# Substitutions in a minibinder against prefoldin subunit alpha

The target is prefoldin subunit alpha.

Target sequence: MSGQPTNDELQRLAAQHDEHQAQAEMLAEQIEAIQISIIECERAVNAIDALKDEDEVAALVPIGAGSFMHAKLAKSDRTIISLGSNVSAEMSSDAAKDRLVDRREKLAKILEQMNQTMGELAKRIQAIQAAATKQTQARQPDQAYI

Starting binder: SPKKVLVLVELRDPRTGHLSQALLLVDYEDVKDASPEELVELAKSFLRQEGYTDEKEISEMLTGVHIPRDQ

This is the structural model for those sequences.
């Protein structure tokens, strides 16, 4: 429909915008979760490195209700890490560190891809806004006094 | 080597509410007499080392700092 914008075109643009906005919000939540996982991997690696030469380190074990029990960490060359899905594995601390570093690197690659997808979504949302602005400007004739 | 203790830093992501923790290995002599305010500053320094630069965000993230004492 040349030179004649319609409610159907504006409704189509609004539906596309809402769909892409919902996708961007979901992706933002996933990005945040990945960033948290990366930080937790780094903290675990730093803890393994810090404790590797230490013996009888005093610590607190959370027992619920904001309460703690005293504990002592014995020197160990073993670490228990999560493999996901409530499954854990014991391995050498060096192997655990290698797995956590590899996991962090894989998560960083996923994060990079998600950031690229977010950039693509942002461009699509901007294009829809620009198209909606053109349709609105084409539909706003000068006010006529009657 | 000097006696070591683990400082437990409890964290909450202010945007998602995700709970997490960090363990800081420190000399017991450096923290045995630390006030609550001094422990909070230790934890904030740790967060700055992790790359957090917004002091309001750092304060909102920090929900607890604990050390083993008297044992």
């Amino acid at each position: 429909m040349s030179g004649q914008p319609t409610n159907d075109e504006l409704q189509r643009l609004a539906a596309q915008h809402d769909e892409h906005q919902a996708q961007a919000e979901m992706l933002a939540e996933q990005i945040e979760a990945i960033q948290i996982s990366i930080i937790e991997c780094e903290r675990a690696v730093n803890a393994i490195d810090a404790l590797k030469d230490e013996d009888e380190v005093a610590a607190l074990v959370p027992i619920g209700a904001g309460s703690f029990m005293h504990a002592k960490l014995a020197k160990s060359d073993r670490t228990i890490i999560s493999l996901g899905s409530n499954v854990s594995a014991e391995m050498s601390s060096d192997a655990a560190k290698d797995r956590l570093v590899d996991r962090r690197e894989k998560l960083a690659k996923i994060l990079e891809q998600m950031n690229q997808t977010m950039g693509e979504l942002a461009k699509r949302i901007q294009a829809i806004q620009a198209a909606a602005t053109k349709q609105t400007q084409a539909r706003q004739p000068d006010q006529a006094y009657i | 080597s000097p006696k070591k203790v683990l400082v437990l830093v409890e964290l909450r992501d202010p945007r998602t509410g995700h709970l997490s923790q960090a363990l800081l290995l420190v000399d017991y002599e450096d923290v045995k007499d630390a006030s609550p305010e001094e422990l909070v500053e230790l934890a904030k320094s740790f967060l700055r080392q992790e790359g957090y630069t917004d002091e309001k965000e750092i304060s909102e993230m920090l929900t607890g700092v604990h050390i083993p004492r008297d044992q």

Every structure and binding outcome here is a computer prediction, not a measurement.

## The strands and the tail loop

Q: The starting binder is the first parent. Its S20 hydrogen-bonds to target R43, and its P68 rests against target A58, A59 and L60. Do S20E and P68M together help or hurt predicted binding?

A: They hurt, and the model cannot place the variant reliably. Losing a rigid proline may loosen the tail, or glutamate may fit poorly, but this step cannot separate the two.

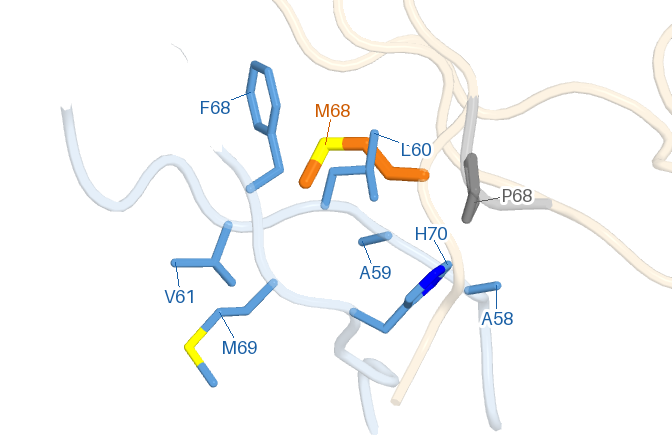
Binder P68M overlaid on the parent's pose near target A58, A59 and L60, with the old side chain gray, the new one orange and target residues blue. Only one of the repeated predictions is pictured each time, with dashes for its possible hydrogen bonds; some don't hold up in repeat predictions, and the text doesn't count them.

Q: Binder L6 touches target V57 and A59 and makes a backbone hydrogen bond to A58. Imagine a binder that differs from the parent only by L6I. How would its affinity compare?

A: It is predicted to be lower, with no dependable docking. Isoleucine is just as hydrophobic but branches closer to the backbone, a shape that may suit this strand pairing less well.

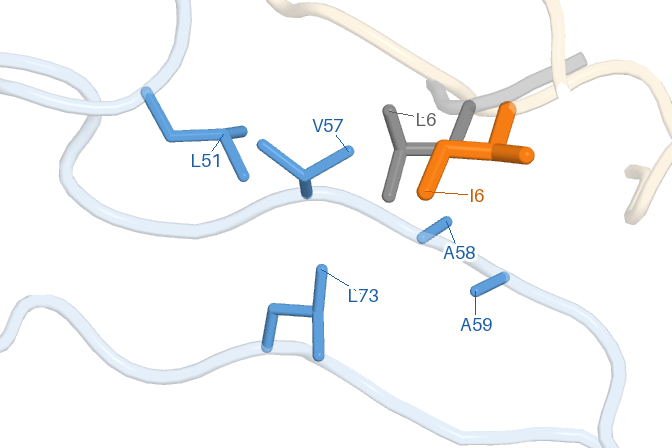
Binder L6I beside target L51, V57, A58, A59 and L73.

Q: D70, in the binder's tail, has no lasting contact with the target. How does D70N fare against the parent?

A: It fares worse in the prediction, and its placement becomes uncertain. The contacts do not explain why.

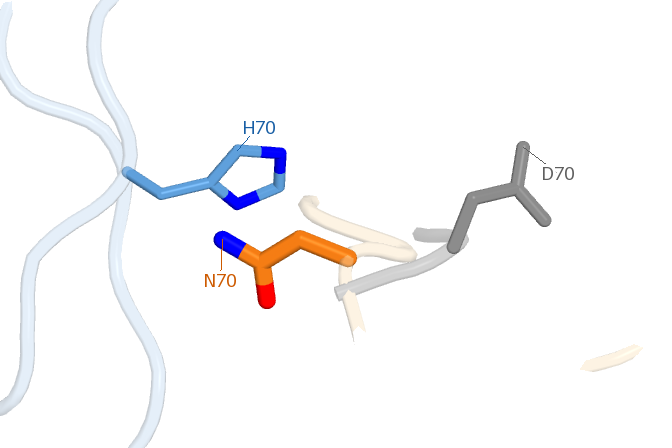
Binder D70N overlaid on the parent's pose near target H70.

## The first helix and the strands

Q: Binder K4 lies against target E54 and V57, with a backbone hydrogen bond to A58. Binder E50 forms a salt bridge with target R43. Does combining K4R and E50K enhance binding?

A: No, it reduces predicted binding, and no convincing complex emerges. K4R keeps its charge, whereas E50K brings a positive charge toward an arginine. Repulsion is plausible, though neither substitution is tested alone.

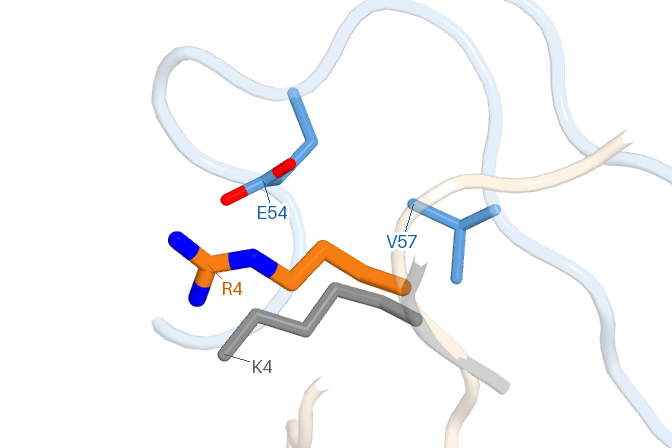
Binder K4R beside target E54 and V57.

Q: In the binder's first helix, L39 makes no consistent target contact and F46 only grazes target R43. Do L39A and F46L help or hurt?

A: Together they hurt predicted binding and leave the pose in doubt. Both shrink hydrophobic side chains, so they may weaken the binder's own core.

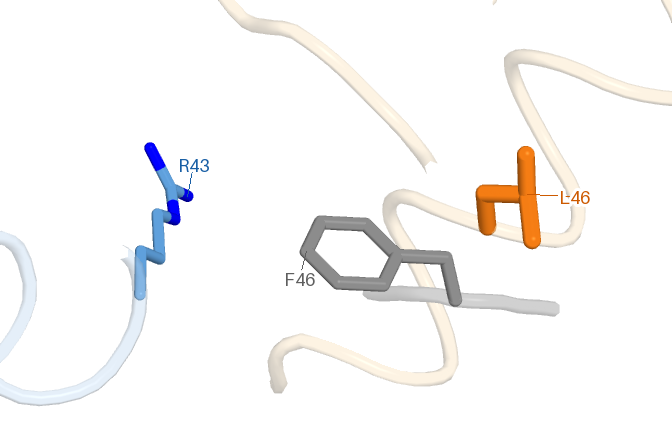
Binder F46L beside target R43.

Q: Binder A22, on the second strand, just brushes target R43. With A22E as the only change, how would affinity compare with the parent's?

A: The model expects lower affinity and finds no trustworthy pose. Glutamate might seem a natural partner for arginine, but there may be too little room for it here.

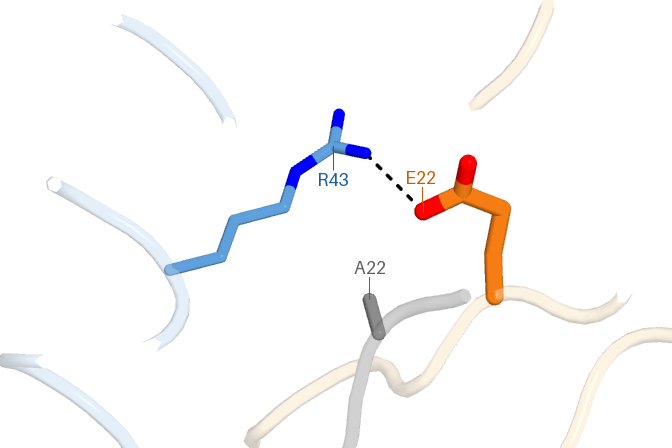
Binder A22E beside target R43.

Q: Binder L6 sits along target V57, A58 and A59, while binder E10 makes slight contact with target F68. How does L6I fare when combined with E10K?

A: The pair is predicted to fare worse, without a reliable docking. L6I already loses on its own, so this says little about the charge reversal.

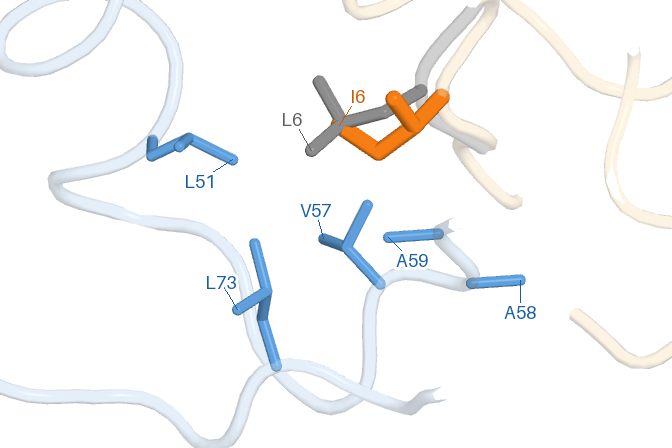
Binder L6I overlaid on the parent's pose near target V57, A58 and A59.

## The second strand and outlying positions

Q: Binder L24 is on the second strand and has no regular contact with the target. Does L24F enhance binding?

A: Yes, it enhances predicted binding, and this variant becomes the parent. F24 makes no regular target contact either. Elsewhere, binder Y52 now meets target I39, and binder S20 loses its hydrogen bond to target R43. The larger ring may act indirectly, by adjusting how the binder's own fold packs.

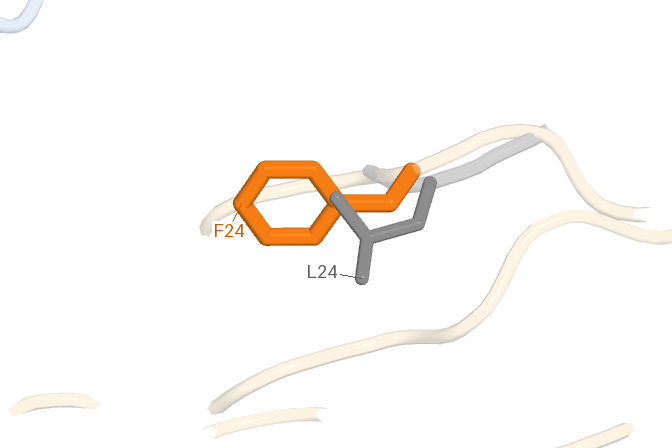
Binder L24F, with no target residue close enough to draw.

Q: Binder L25 nestles among target A50, L51, E54 and V57, and binder I67 skims target L60. Do L25I and I67F help or hurt?

A: They hurt in the model. I25 keeps target A50 and L51 and reaches A47, but gives up E54 and V57, while F67 still only skims L60. Binder V5 loses target A58, and binder L6 trades target V57 for L73. The strand pairing seems to shift unfavorably, though either substitution could be responsible.

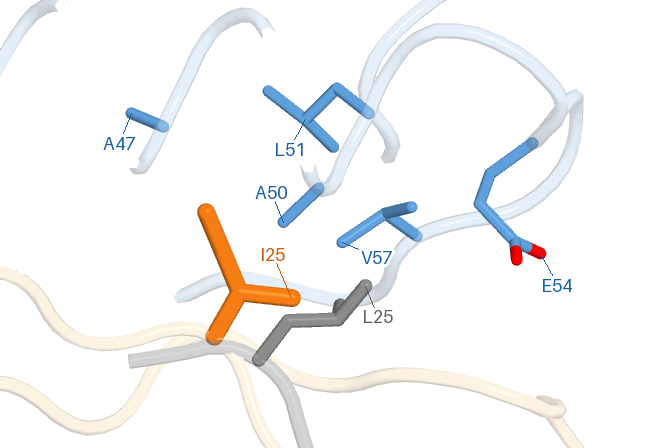
Binder L25I among target A47, A50, L51, E54 and V57.

Q: K56, in the binder's second helix, does not engage the target. If only K56E is made, how would affinity compare?

A: Predicted affinity is roughly unchanged, and the parent stays. E56 does not engage the target either, which probably explains why reversing the charge matters so little.

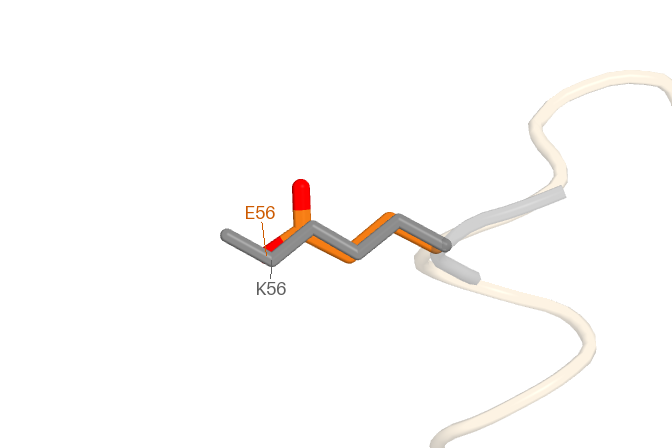
Binder K56E, with no target residue close enough to draw.

Q: Binder D70 still lacks a lasting target contact. How does D70N fare in the parent that carries F24?

A: It fares about equally in the prediction and is not kept. N70 finds no partner. The same substitution lost in the starting binder, so its effect may depend on the background, perhaps because that earlier complex was more easily unsettled.

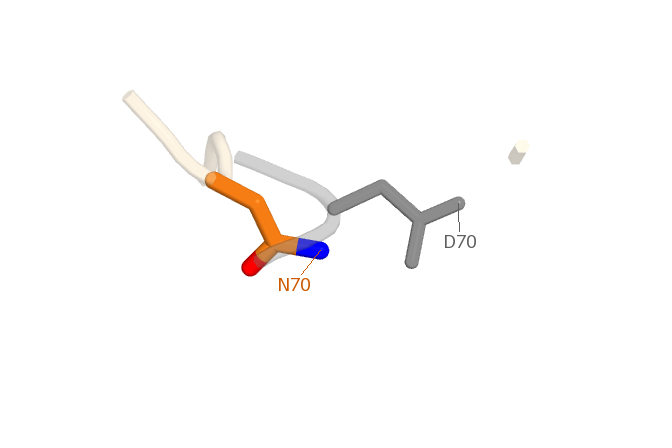
Binder D70N, with no target residue close enough to draw.

Q: Binder Q21 lightly touches target P62. Does Q21R enhance binding?

A: No, it sharply reduces predicted binding, and the model cannot settle on a complex. A longer, charged side chain may be hard to accommodate, but so faint a contact hardly explains so large a loss.

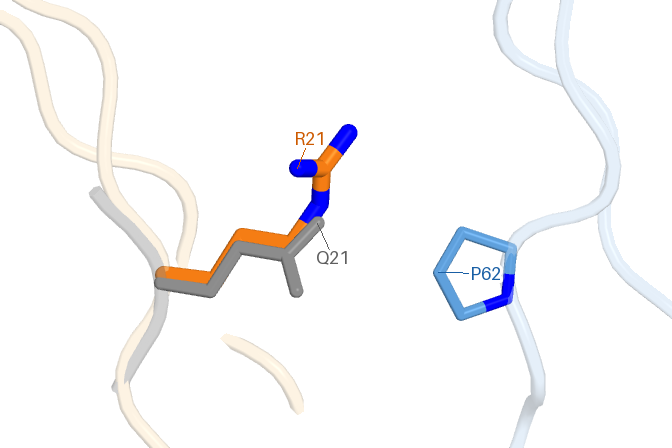
Binder Q21R overlaid on the parent's pose near target P62.

## The surface facing the target's helix

Q: Binder D13 now only grazes target I36, and in the starting complex it also lay near the like-charged target E32. Binder S59 makes no sustained target contact. Do D13Y and S59D help or hurt?

A: They help predicted binding greatly, and both pass into the new parent. Y13 lies against target I36 and hydrogen-bonds to R43, while D59 stays out of contact. In the nearby binder loop, R15 gains contact with target A28 and a backbone hydrogen bond to E32, and T16 reaches target E29. Binder Y52 lets go of target I39.

Tyrosine removes a negative charge beside an acidic stretch, and it offers a ring for the isoleucine and a hydroxyl for the arginine. That makes it the likelier contributor, although no variant separates it from S59D.

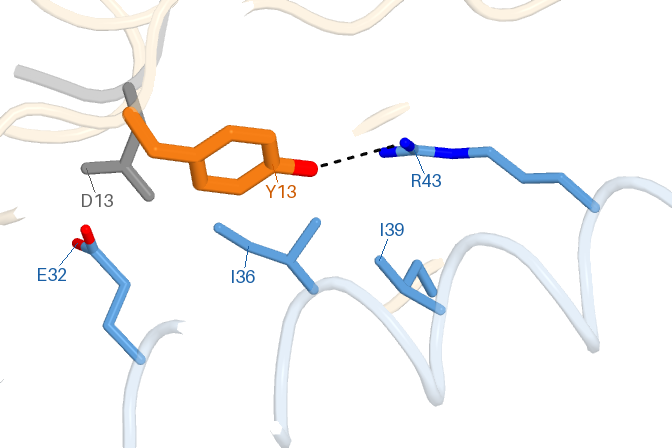
Binder D13Y beside target E32, I36, I39 and R43.

Q: Binder A22 now sits against target R43. Picture the parent with only A22T. How would its affinity compare?

A: It is computed to be lower. T22 still touches target R43, but binder H18 loses its hydrogen bond to target E40. The extra bulk may nudge the strand out of place. Both glutamate and threonine lose here, which suggests a site suited to a small side chain.

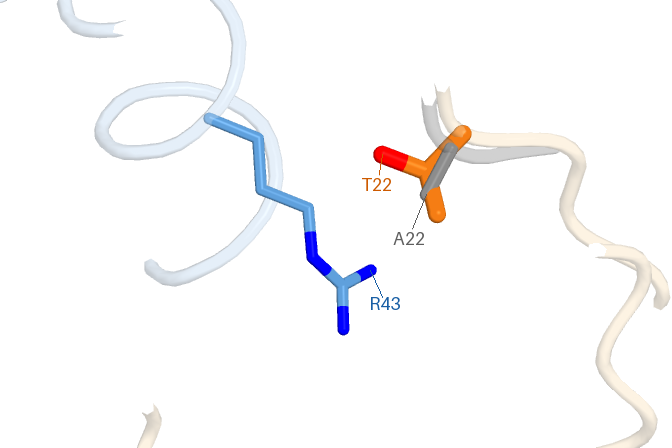
Binder A22T beside target R43.

Q: Binder E50 lies against target I39 and R43 and forms a salt bridge with the arginine. How does E50D fare?

A: It fares worse in the model. D50 keeps the salt bridge but loses the close packing with both residues, even as binder Y52 returns to target I39. Charge alone appears insufficient, and glutamate's extra methylene probably supplies useful reach and surface.

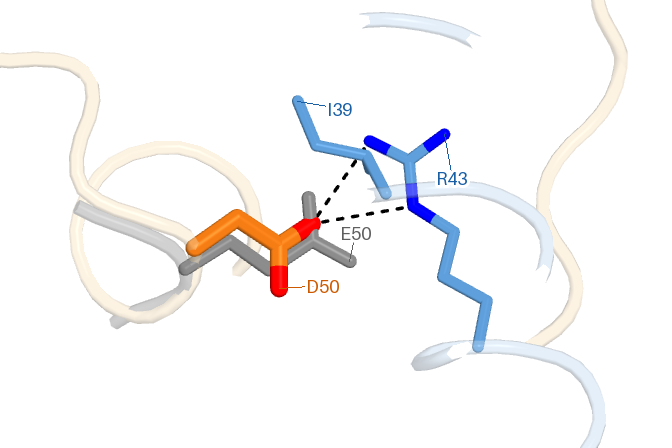
Binder E50D beside target I39 and R43.

Q: Binder L6 touches target V57 and A59, with its backbone bonded to A58. Binder R15 lies along target A28, E29 and E32, with a backbone hydrogen bond to E32. Does L6I combined with R15Q enhance binding?

A: No, predicted binding drops a long way. I6 keeps the leucine's contacts, and Q15 touches the same three residues but loses the hydrogen bond. Removing a positive charge beside two glutamates could be costly. However, L6I loses alone in the starting binder, so R15Q cannot be assigned all the blame.

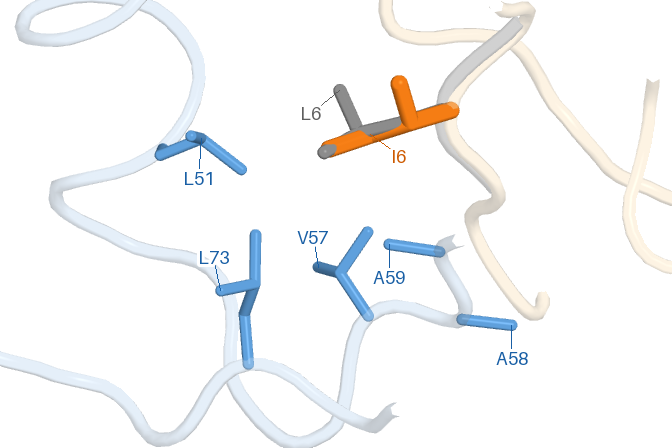
Binder L6I beside target L51, V57, A58, A59 and L73.

Q: Binder E50 still provides both a salt bridge to target R43 and contact with target I39. Does E50L help or hurt?

A: It hurts predicted binding badly, leaving no credible pose. Leucine offers hydrophobic surface but cannot pair with arginine's charge. Taken with E50D and the variant containing E50K, this suggests that the position needs both negative charge and length.

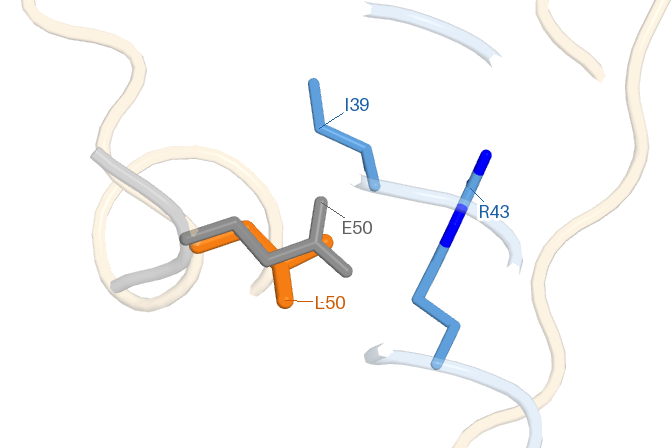
Binder E50L beside target I39 and R43.

Q: Binder L11 has only marginal contact with target R43, as does binder P14 with target E32. How would affinity compare in a variant with L11A and P14A?

A: It is predicted to be far lower. A11 falls out of contact, and A14 remains marginal. Binder S20 loses the hydrogen bond it makes to target E40 in this parent, and binder E50 leaves target I39. New contacts from binder P2 to target A58 and binder Y52 to target I39 do not compensate. The leucine and proline may help shape the strand and loop, though their shares are unknown.

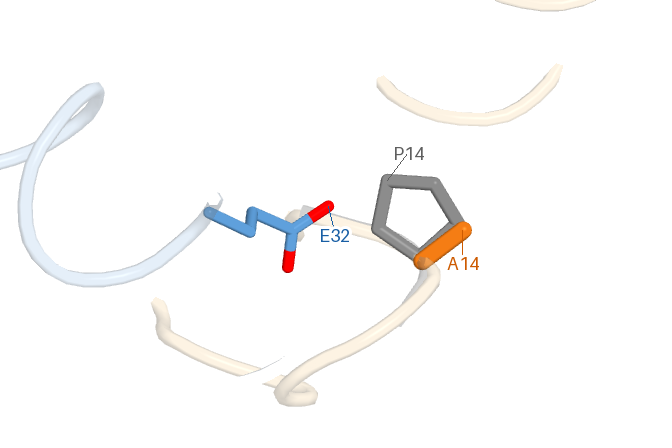
Binder P14A beside target E32.

## The whole interface

The best design carries L24F, D13Y and S59D. It is predicted to bind far better than the starting binder, and its interface is modelled with confidence.

Final binder: SPKKVLVLVELRYPRTGHLSQALFLVDYEDVKDASPEELVELAKSFLRQEGYTDEKEIDEMLTGVHIPRDQ

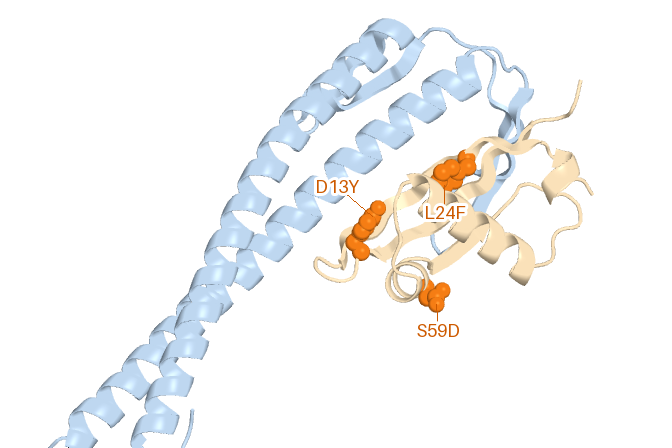
The final complex, with the target pale blue, the binder pale orange and side chains that differ from the start as orange spheres.

Along the target's strands, the predictions favor backbone pairing of binder K4 and L6 with target A58, supported by hydrophobic contacts from binder V5, L6, L25 and P68. Binder L8 and H66 cover target F68. Every variant with isoleucine at binder position 6 or 25 loses, though only L6I is tested alone.

Along the target's helix, they favor an aromatic hydrogen-bonding residue at binder position 13, seen only together with S59D. Binder R15 and T16 meet target E29 and E32, while binder H18 and S20 hydrogen-bond to target E40. Around target R43, the preference is for a small alanine at binder position 22 and a full-length glutamate at 50.

Behind the contacts, the predictions favor phenylalanine at binder position 24 and tolerate a charge reversal at 56. They argue against arginine at 21, enlarging A22, shortening or neutralizing E50, and trimming the binder pairs L11 and P14 or L39 and F46, which may support the fold that presents the interface.